User: What is the target, and where does the binder sit?

Advisor: It is uteroglobin, a small secreted protein, here from a laurasiatherian mammal. The site is a largely helical surface mixing hydrophobic and polar side chains. Every structure and binding verdict here comes from computation, not experiment.

User: The target sequence is: MRLFLSVLLVTLALCCSKANGITCPALVTEVEKFLFLSMPAYKATLQILYDPPQEIIVAKMTVKACTDQMSFENKMLISSTLAKAMENCK

The starting minibinder is: SKKKKLKKKFKKEKKKIIKKNKFARLFAIEKKIALKGIFSQIKKSKNPEKVAEDIADDLYDQKEKAEKEKDPDRDYRLVFIYEALDEIEEALN

Modelled complex:
Amino acid sequence: MRLFLSVLLVTLALCCSKANGITCPALVTEVEKFLFLSMPAYKATLQILYDPPQEIIVAKMTVKACTDQMSFENKMLISSTLAKAMENCK
Amino acid sequence: SKKKKLKKKFKKEKKKIIKKNKFARLFAIEKKIALKGIFSQIKKSKNPEKVAEDIADDLYDQKEKAEKEKDPDRDYRLVFIYEALDEIEEALN
Repeated sequence: MRLFLSVLLVTLALCCSKANGITCPALVTEVEKFLFLSMPAYKATLQILYDPPQEIIVAKMTVKACTDQMSFENKMLISSTLAKAMENCK
Repeated sequence: SKKKKLKKKFKKEKKKIIKKNKFARLFAIEKKIALKGIFSQIKKSKNPEKVAEDIADDLYDQKEKAEKEKDPDRDYRLVFIYEALDEIEEALN
């Protein structure tokens, strides 16, 4: 469990380091894909864009299965917060 | 101060959730990274303090709704809100 979390943290930090040049709208879009895409579509997106290690795919898909229990209305509340933040993005 | 006391309360509440729910912990970690990148842009706005207050007000409203609801997703909504509030404050400091 802790080794899995450590690998996930290191991988996410590396992705964010690569994203130092990534625009704010791209970060918002990634969160929205995570929340709103179907499980198969989100998995395909991860593989196409990042091709991460399988452990990372499994971790992200496991969490998404939990957050997919969230109602559309509650997902939209999260999305509205990010949209407001994105208004300040360049 | 009131701001410090509120931050301590939210930190305690977040810890309770992530102790019980390892998937909420993973969600919090992943979303903190994205939120840091997004909210770091608040400093570049014309009025960073007003932007931060507007977003924080929305987050407080969402927190109240989440605390009233007993849905299975409550943990994930709360940890998102707490991470977002942390990153908004970090972006101003």

Any binding penalty from K22P+Q62Y+R77L? Binder Lys22 has no stable contact, Gln62 hydrogen-bonds to target Thr81 and the Leu77 backbone, and Arg77 touches target Met70 and hydrogen-bonds to Asn74.

Advisor: None; a bonus is predicted, and this becomes the working design. Pro22 makes no stable contact, Tyr62 rests on target Leu77, and the new leucine meets target Asn74, Leu77 and Ile78. Hydrophobic packing may suit this patch, though no single replacement can be credited.

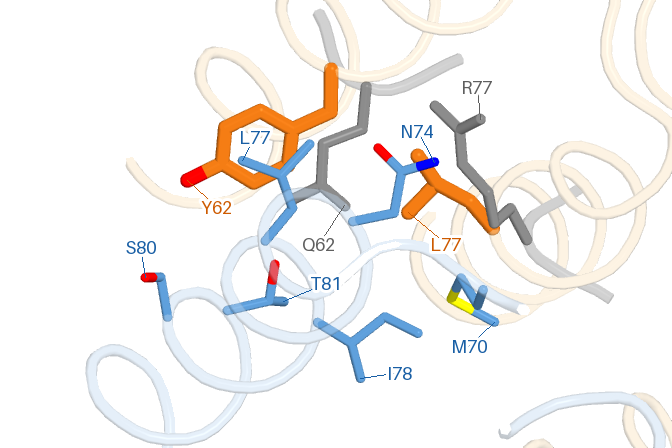
R77L and Q62Y near target Asn74, Leu77, Ile78 and Thr81, with old side chains gray, new ones orange and target residues blue. In every panel, a dashed line is a polar contact in that particular model; a bond that most other predictions lack is treated as absent in the text.

User: Binder Lys44 has no lasting contact, and Tyr62 touches target Leu77. Claim: K44P+Y62V binds better than the working design. Agree?

Advisor: Disagree; it is predicted to bind worse. Val62 still reaches target Leu77, and Pro44 makes no lasting contact. Proline may strain the second helix, or valine may cover too little surface.

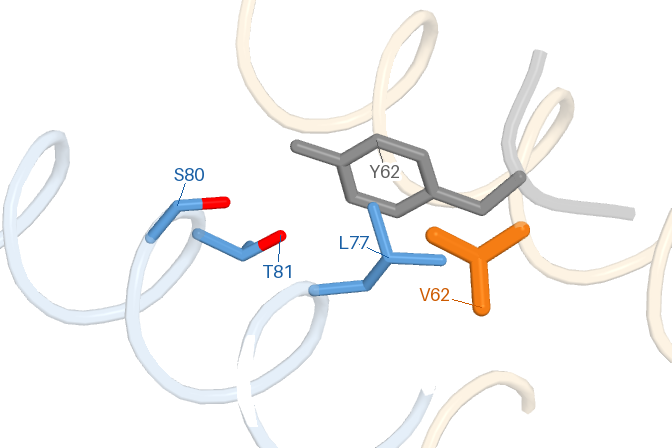
Y62V beside target Leu77, Ser80 and Thr81.

User: Binder Tyr76 lies against target Cys66, Thr67 and Met70. How would Y76E fare?

Advisor: Likely far worse than the working design. Glu76 keeps only Met70, and a charged group is probably a poor substitute for a broad ring on this mostly nonpolar patch.

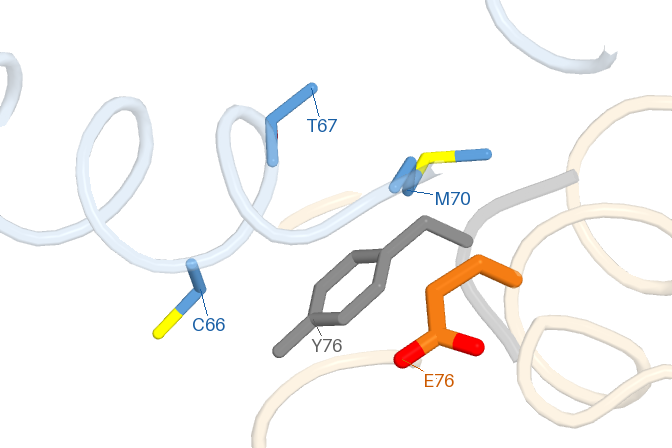
Y76E beside target Cys66, Thr67 and Met70.

User: Is binding lost with I38A+Y76Q? Besides Tyr76, this replaces binder Ile38, which touches target Cys24, Leu27 and Val28.

Advisor: Yes, predicted binding declines. Ala38 trades those partners for target Met86, while Gln76 hydrogen-bonds to Thr67 and keeps Met70 but loses Cys66. Reduced hydrophobic packing at either position could be responsible.

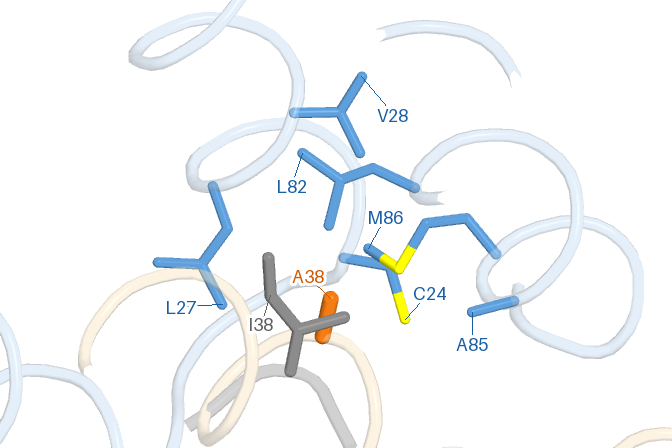
I38A among target Cys24, Leu27, Val28 and Met86.

User: Any penalty from A34P+L77R? Binder Ala34 grazes target Leu27 and Val31, and binder Leu77 contacts target Asn74, Leu77 and Ile78.

Advisor: Yes, a large predicted penalty. The mutant cannot be placed reliably, so its contacts are unknown. A mid-helix proline is a plausible cause, as is losing the leucine, although the starting design does dock with arginine there.

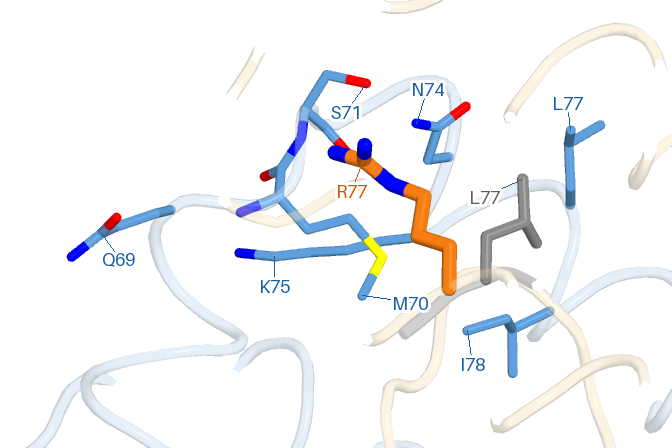
L77R near target Asn74, Leu77 and Ile78, with the mutant overlaid on the earlier pose.

User: Binder Asp73 touches target Gln69 and Met70. Claim: D73N improves binding. Agree?

Advisor: Agree, it is predicted to bind better and becomes the working design. Asn73 keeps only target Gln69, so the contacts don't explain the gain. Perhaps a neutral amide is easier to shield from water than a carboxylate.

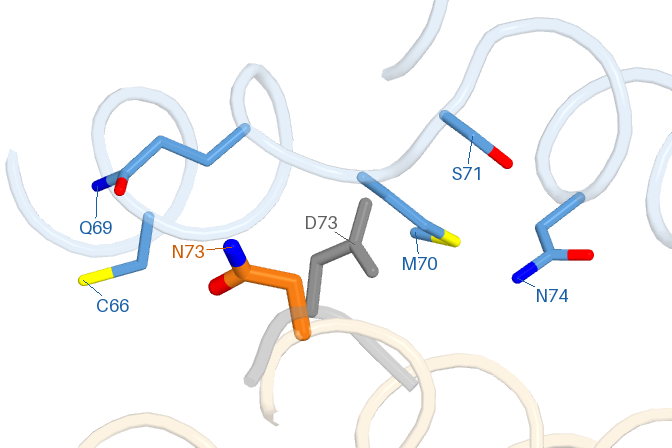
D73N near target Gln69 and Met70.

User: Were the binder to carry Y76M, replacing the ring on target Cys66, Thr67 and Met70, how would it fare?

Advisor: Likely far worse. Met76 holds Thr67 and Met70 but misses Cys66. Hydrophobicity alone seems insufficient, and the ring's rigid, flat shape may matter.

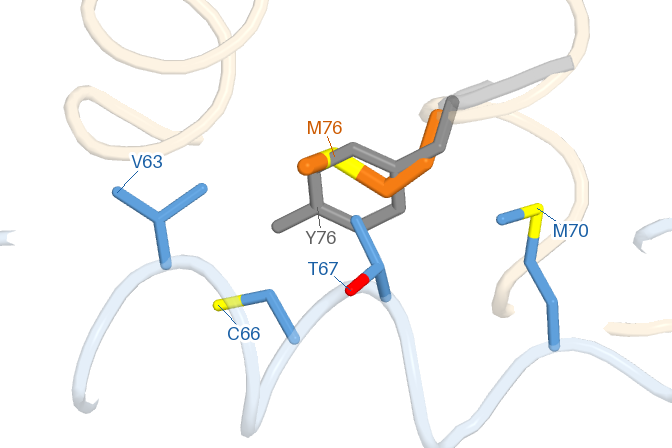
Y76M beside target Cys66, Thr67 and Met70.

User: Binder Leu26 touches target Phe4, Val7 and Val63, and Ile38 touches target Cys24, Leu27, Val28 and Ala85. Is binding lost with L26A+I38F?

Advisor: Yes, it falls sharply in the prediction. Ala26 only brushes Val63, and Phe38 swaps Ala85 for target Leu82. A gap at one position or crowding at the other could explain it.

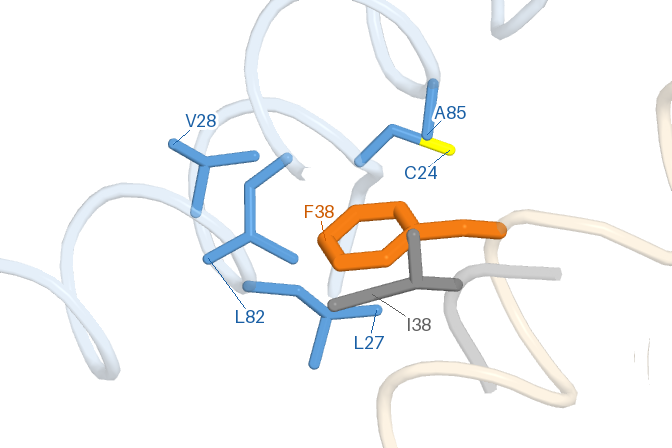
I38F among target Cys24, Leu27, Val28, Leu82 and Ala85.

User: Any penalty from D54S+E69P? Binder Asp54 grazes target Lys84, and Glu69, in a loop, hydrogen-bonds to target Asn74.

Advisor: Yes, a penalty is predicted. Ser54 gains a hydrogen bond to Lys84, but Pro69 loses the one to Asn74. That loss, a stiffer loop or the missing negative charge near Lys84 may outweigh the gain.

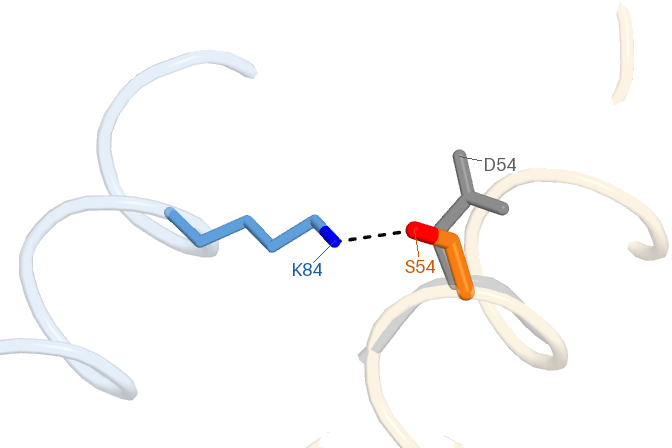
D54S beside target Lys84.

User: Binder Phe39 rests on target Ala85. Claim: F39A is the better binder. Agree?

Advisor: Disagree; predicted binding is far worse. Ala39 has no stable partner, and neighboring Ile38 loses target Cys24 and Leu27. The ring probably helps seat this whole stretch of helix.

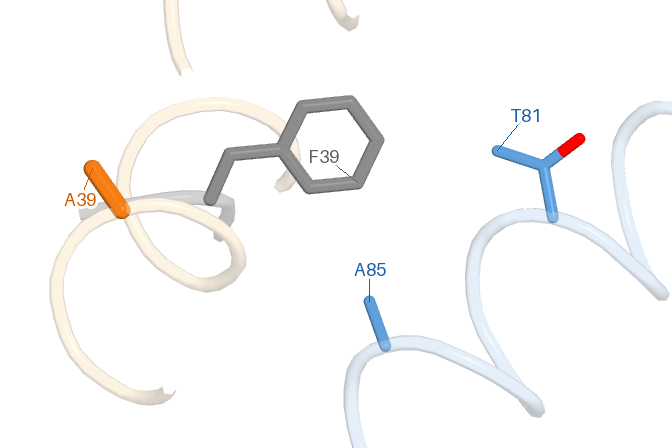
F39A near target Thr81 and Ala85.

User: How would I38L+D58L fare? Binder Ile38 sits in the hydrophobic patch around target Leu27, and Asp58 forms a salt bridge with target Lys84.

Advisor: Likely on par, so the working design stays. Leu38 keeps target Cys24, Leu27 and Val28, though not Ala85, and Leu58 leans against Lys84. Packing on lysine's carbon chain may make up for the salt bridge, or the two replacements may offset each other.

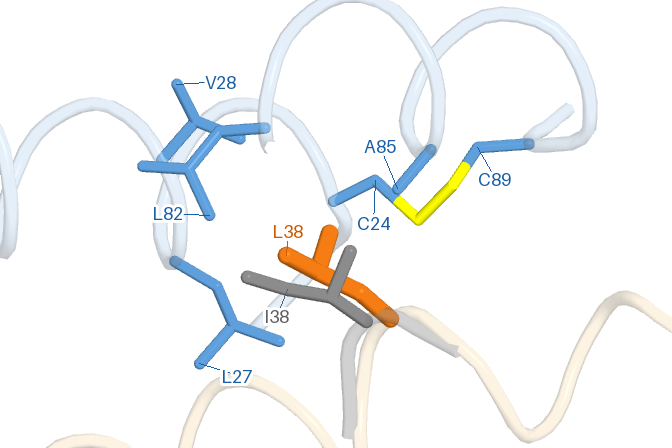
I38L among target Cys24, Leu27, Val28 and Ala85.

User: Is binding lost with E69Q+K70S? Binder Glu69 hydrogen-bonds to target Asn74, and Lys70 has no lasting contact.

Advisor: No, a gain is predicted, and this becomes the working design. Binder Gln69 keeps the hydrogen bond, and Ser70 stays free of the target. With contacts unchanged, the cause is unclear. Removing a negative charge near target Glu73 is one possibility, but the replacements aren't tested separately.

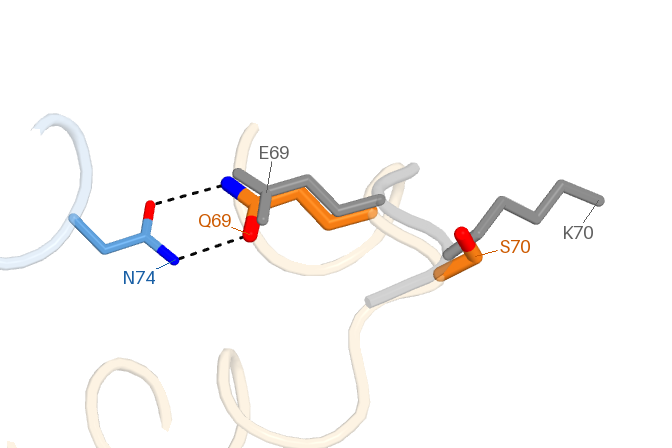
E69Q and K70S near target Asn74.

User: Any penalty from K31L+G37H? Binder Lys31 lies against target Val31 and Phe34, and Gly37 just brushes target Leu27.

Advisor: Yes, the prediction shows a penalty. His37 presses on Leu27, while Leu31 loses Phe34 and only skims Val31. Leucine may lack lysine's reach, or histidine may be too bulky.

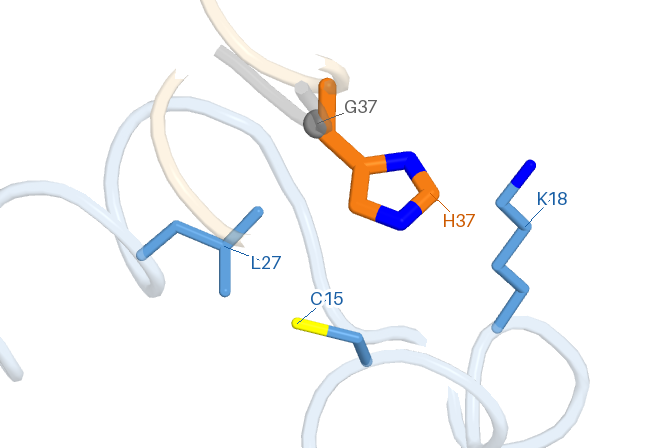
G37H near target Cys15, Lys18 and Leu27.

User: Binder Pro72, at the start of the fourth helix, has no stable target contact. Claim: P72N binds better. Agree?

Advisor: Disagree; it is predicted to bind far worse. Asn72 has no stable contact either, so direct interactions offer no explanation. Proline may fix the start of the helix that carries binder Tyr76 and Leu77.

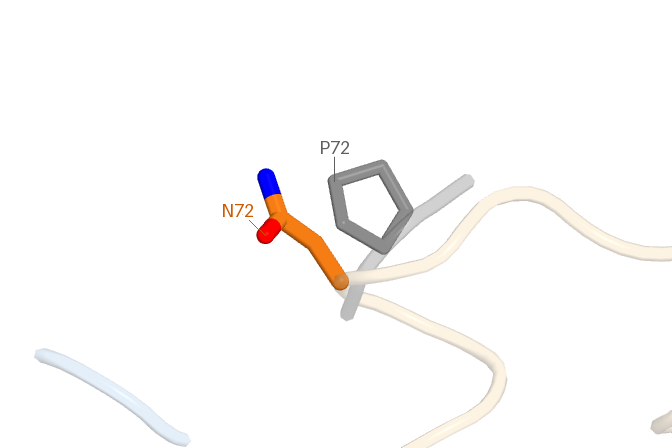
P72N, with no target residue close enough to draw.

User: How would K31L+Y76L fare? Binder Lys31 touches target Val31 and Phe34, and Tyr76 covers target Cys66, Thr67 and Met70.

Advisor: Likely worse. Leu31 has no lasting contact, while Leu76 retains all of tyrosine's partners. The lost lysine packing may be responsible, or leucine may cover those partners less fully than a ring.

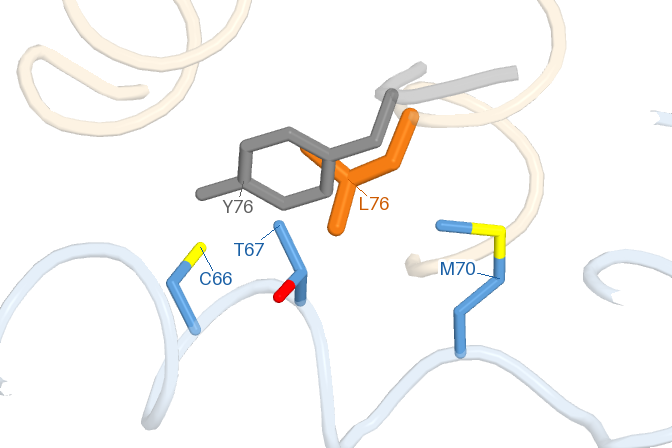
Y76L beside target Cys66, Thr67 and Met70.

User: Is binding lost with G37H alone, at the binder glycine that brushes target Leu27?

Advisor: Yes, modelled binding declines. His37 again contacts Leu27, so an added contact need not help. The helix may need to approach closely here. Histidine alone could account for the K31L+G37H decline, leaving the effect of K31L unresolved.

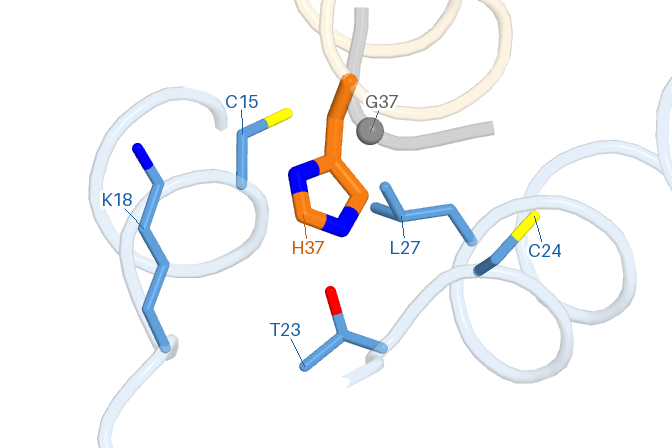
G37H near target Lys18, Cys24 and Leu27.

User: Which design is best overall?

Advisor: The one carrying K22P+Q62Y+E69Q+K70S+D73N+R77L, which is predicted to bind far better than the start, with a confidently modelled interface.

Its sequence is: SKKKKLKKKFKKEKKKIIKKNPFARLFAIEKKIALKGIFSQIKKSKNPEKVAEDIADDLYDYKEKAEKQSDPNRDYLLVFIYEALDEIEEALN

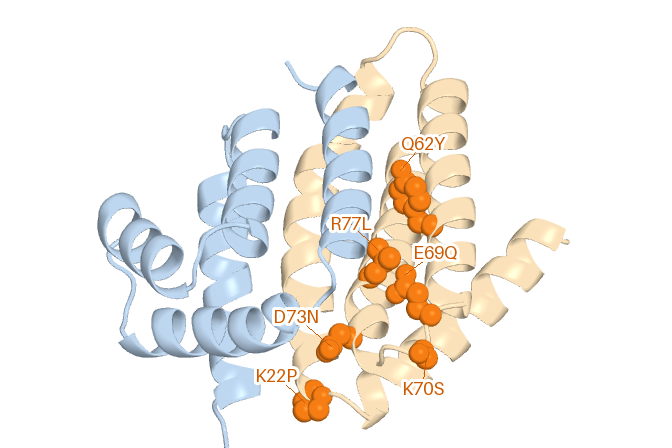
The final complex, with the target pale blue, the binder pale orange and side chains that differ from the start as orange spheres.

User: So what does this target want from a binder?

Advisor: The predictions favor broad hydrophobic packing with neutral polar edges. The clearest needs are aromatic: binder Tyr76 over target Cys66, Thr67 and Met70, and Phe39 against target Ala85. Binder position 38 appears to suit isoleucine or leucine, and the best design sets binder Tyr62 and Leu77 against target Leu77. Binder Phe23, Phe27 and Phe80 extend the packing and Glu30 pairs with target Lys60, though these go untested.

At the edge, the predictions favor binder Asn73, and Gln69 together with Ser70, keeping the hydrogen bond to target Asn74. They argue against replacing binder Tyr76 or Pro72, shrinking Phe39, or putting histidine at Gly37. Less certainly, since these come paired with other replacements, they discourage prolines at binder positions 34, 44 and 69 and trimming Leu26 or Lys31.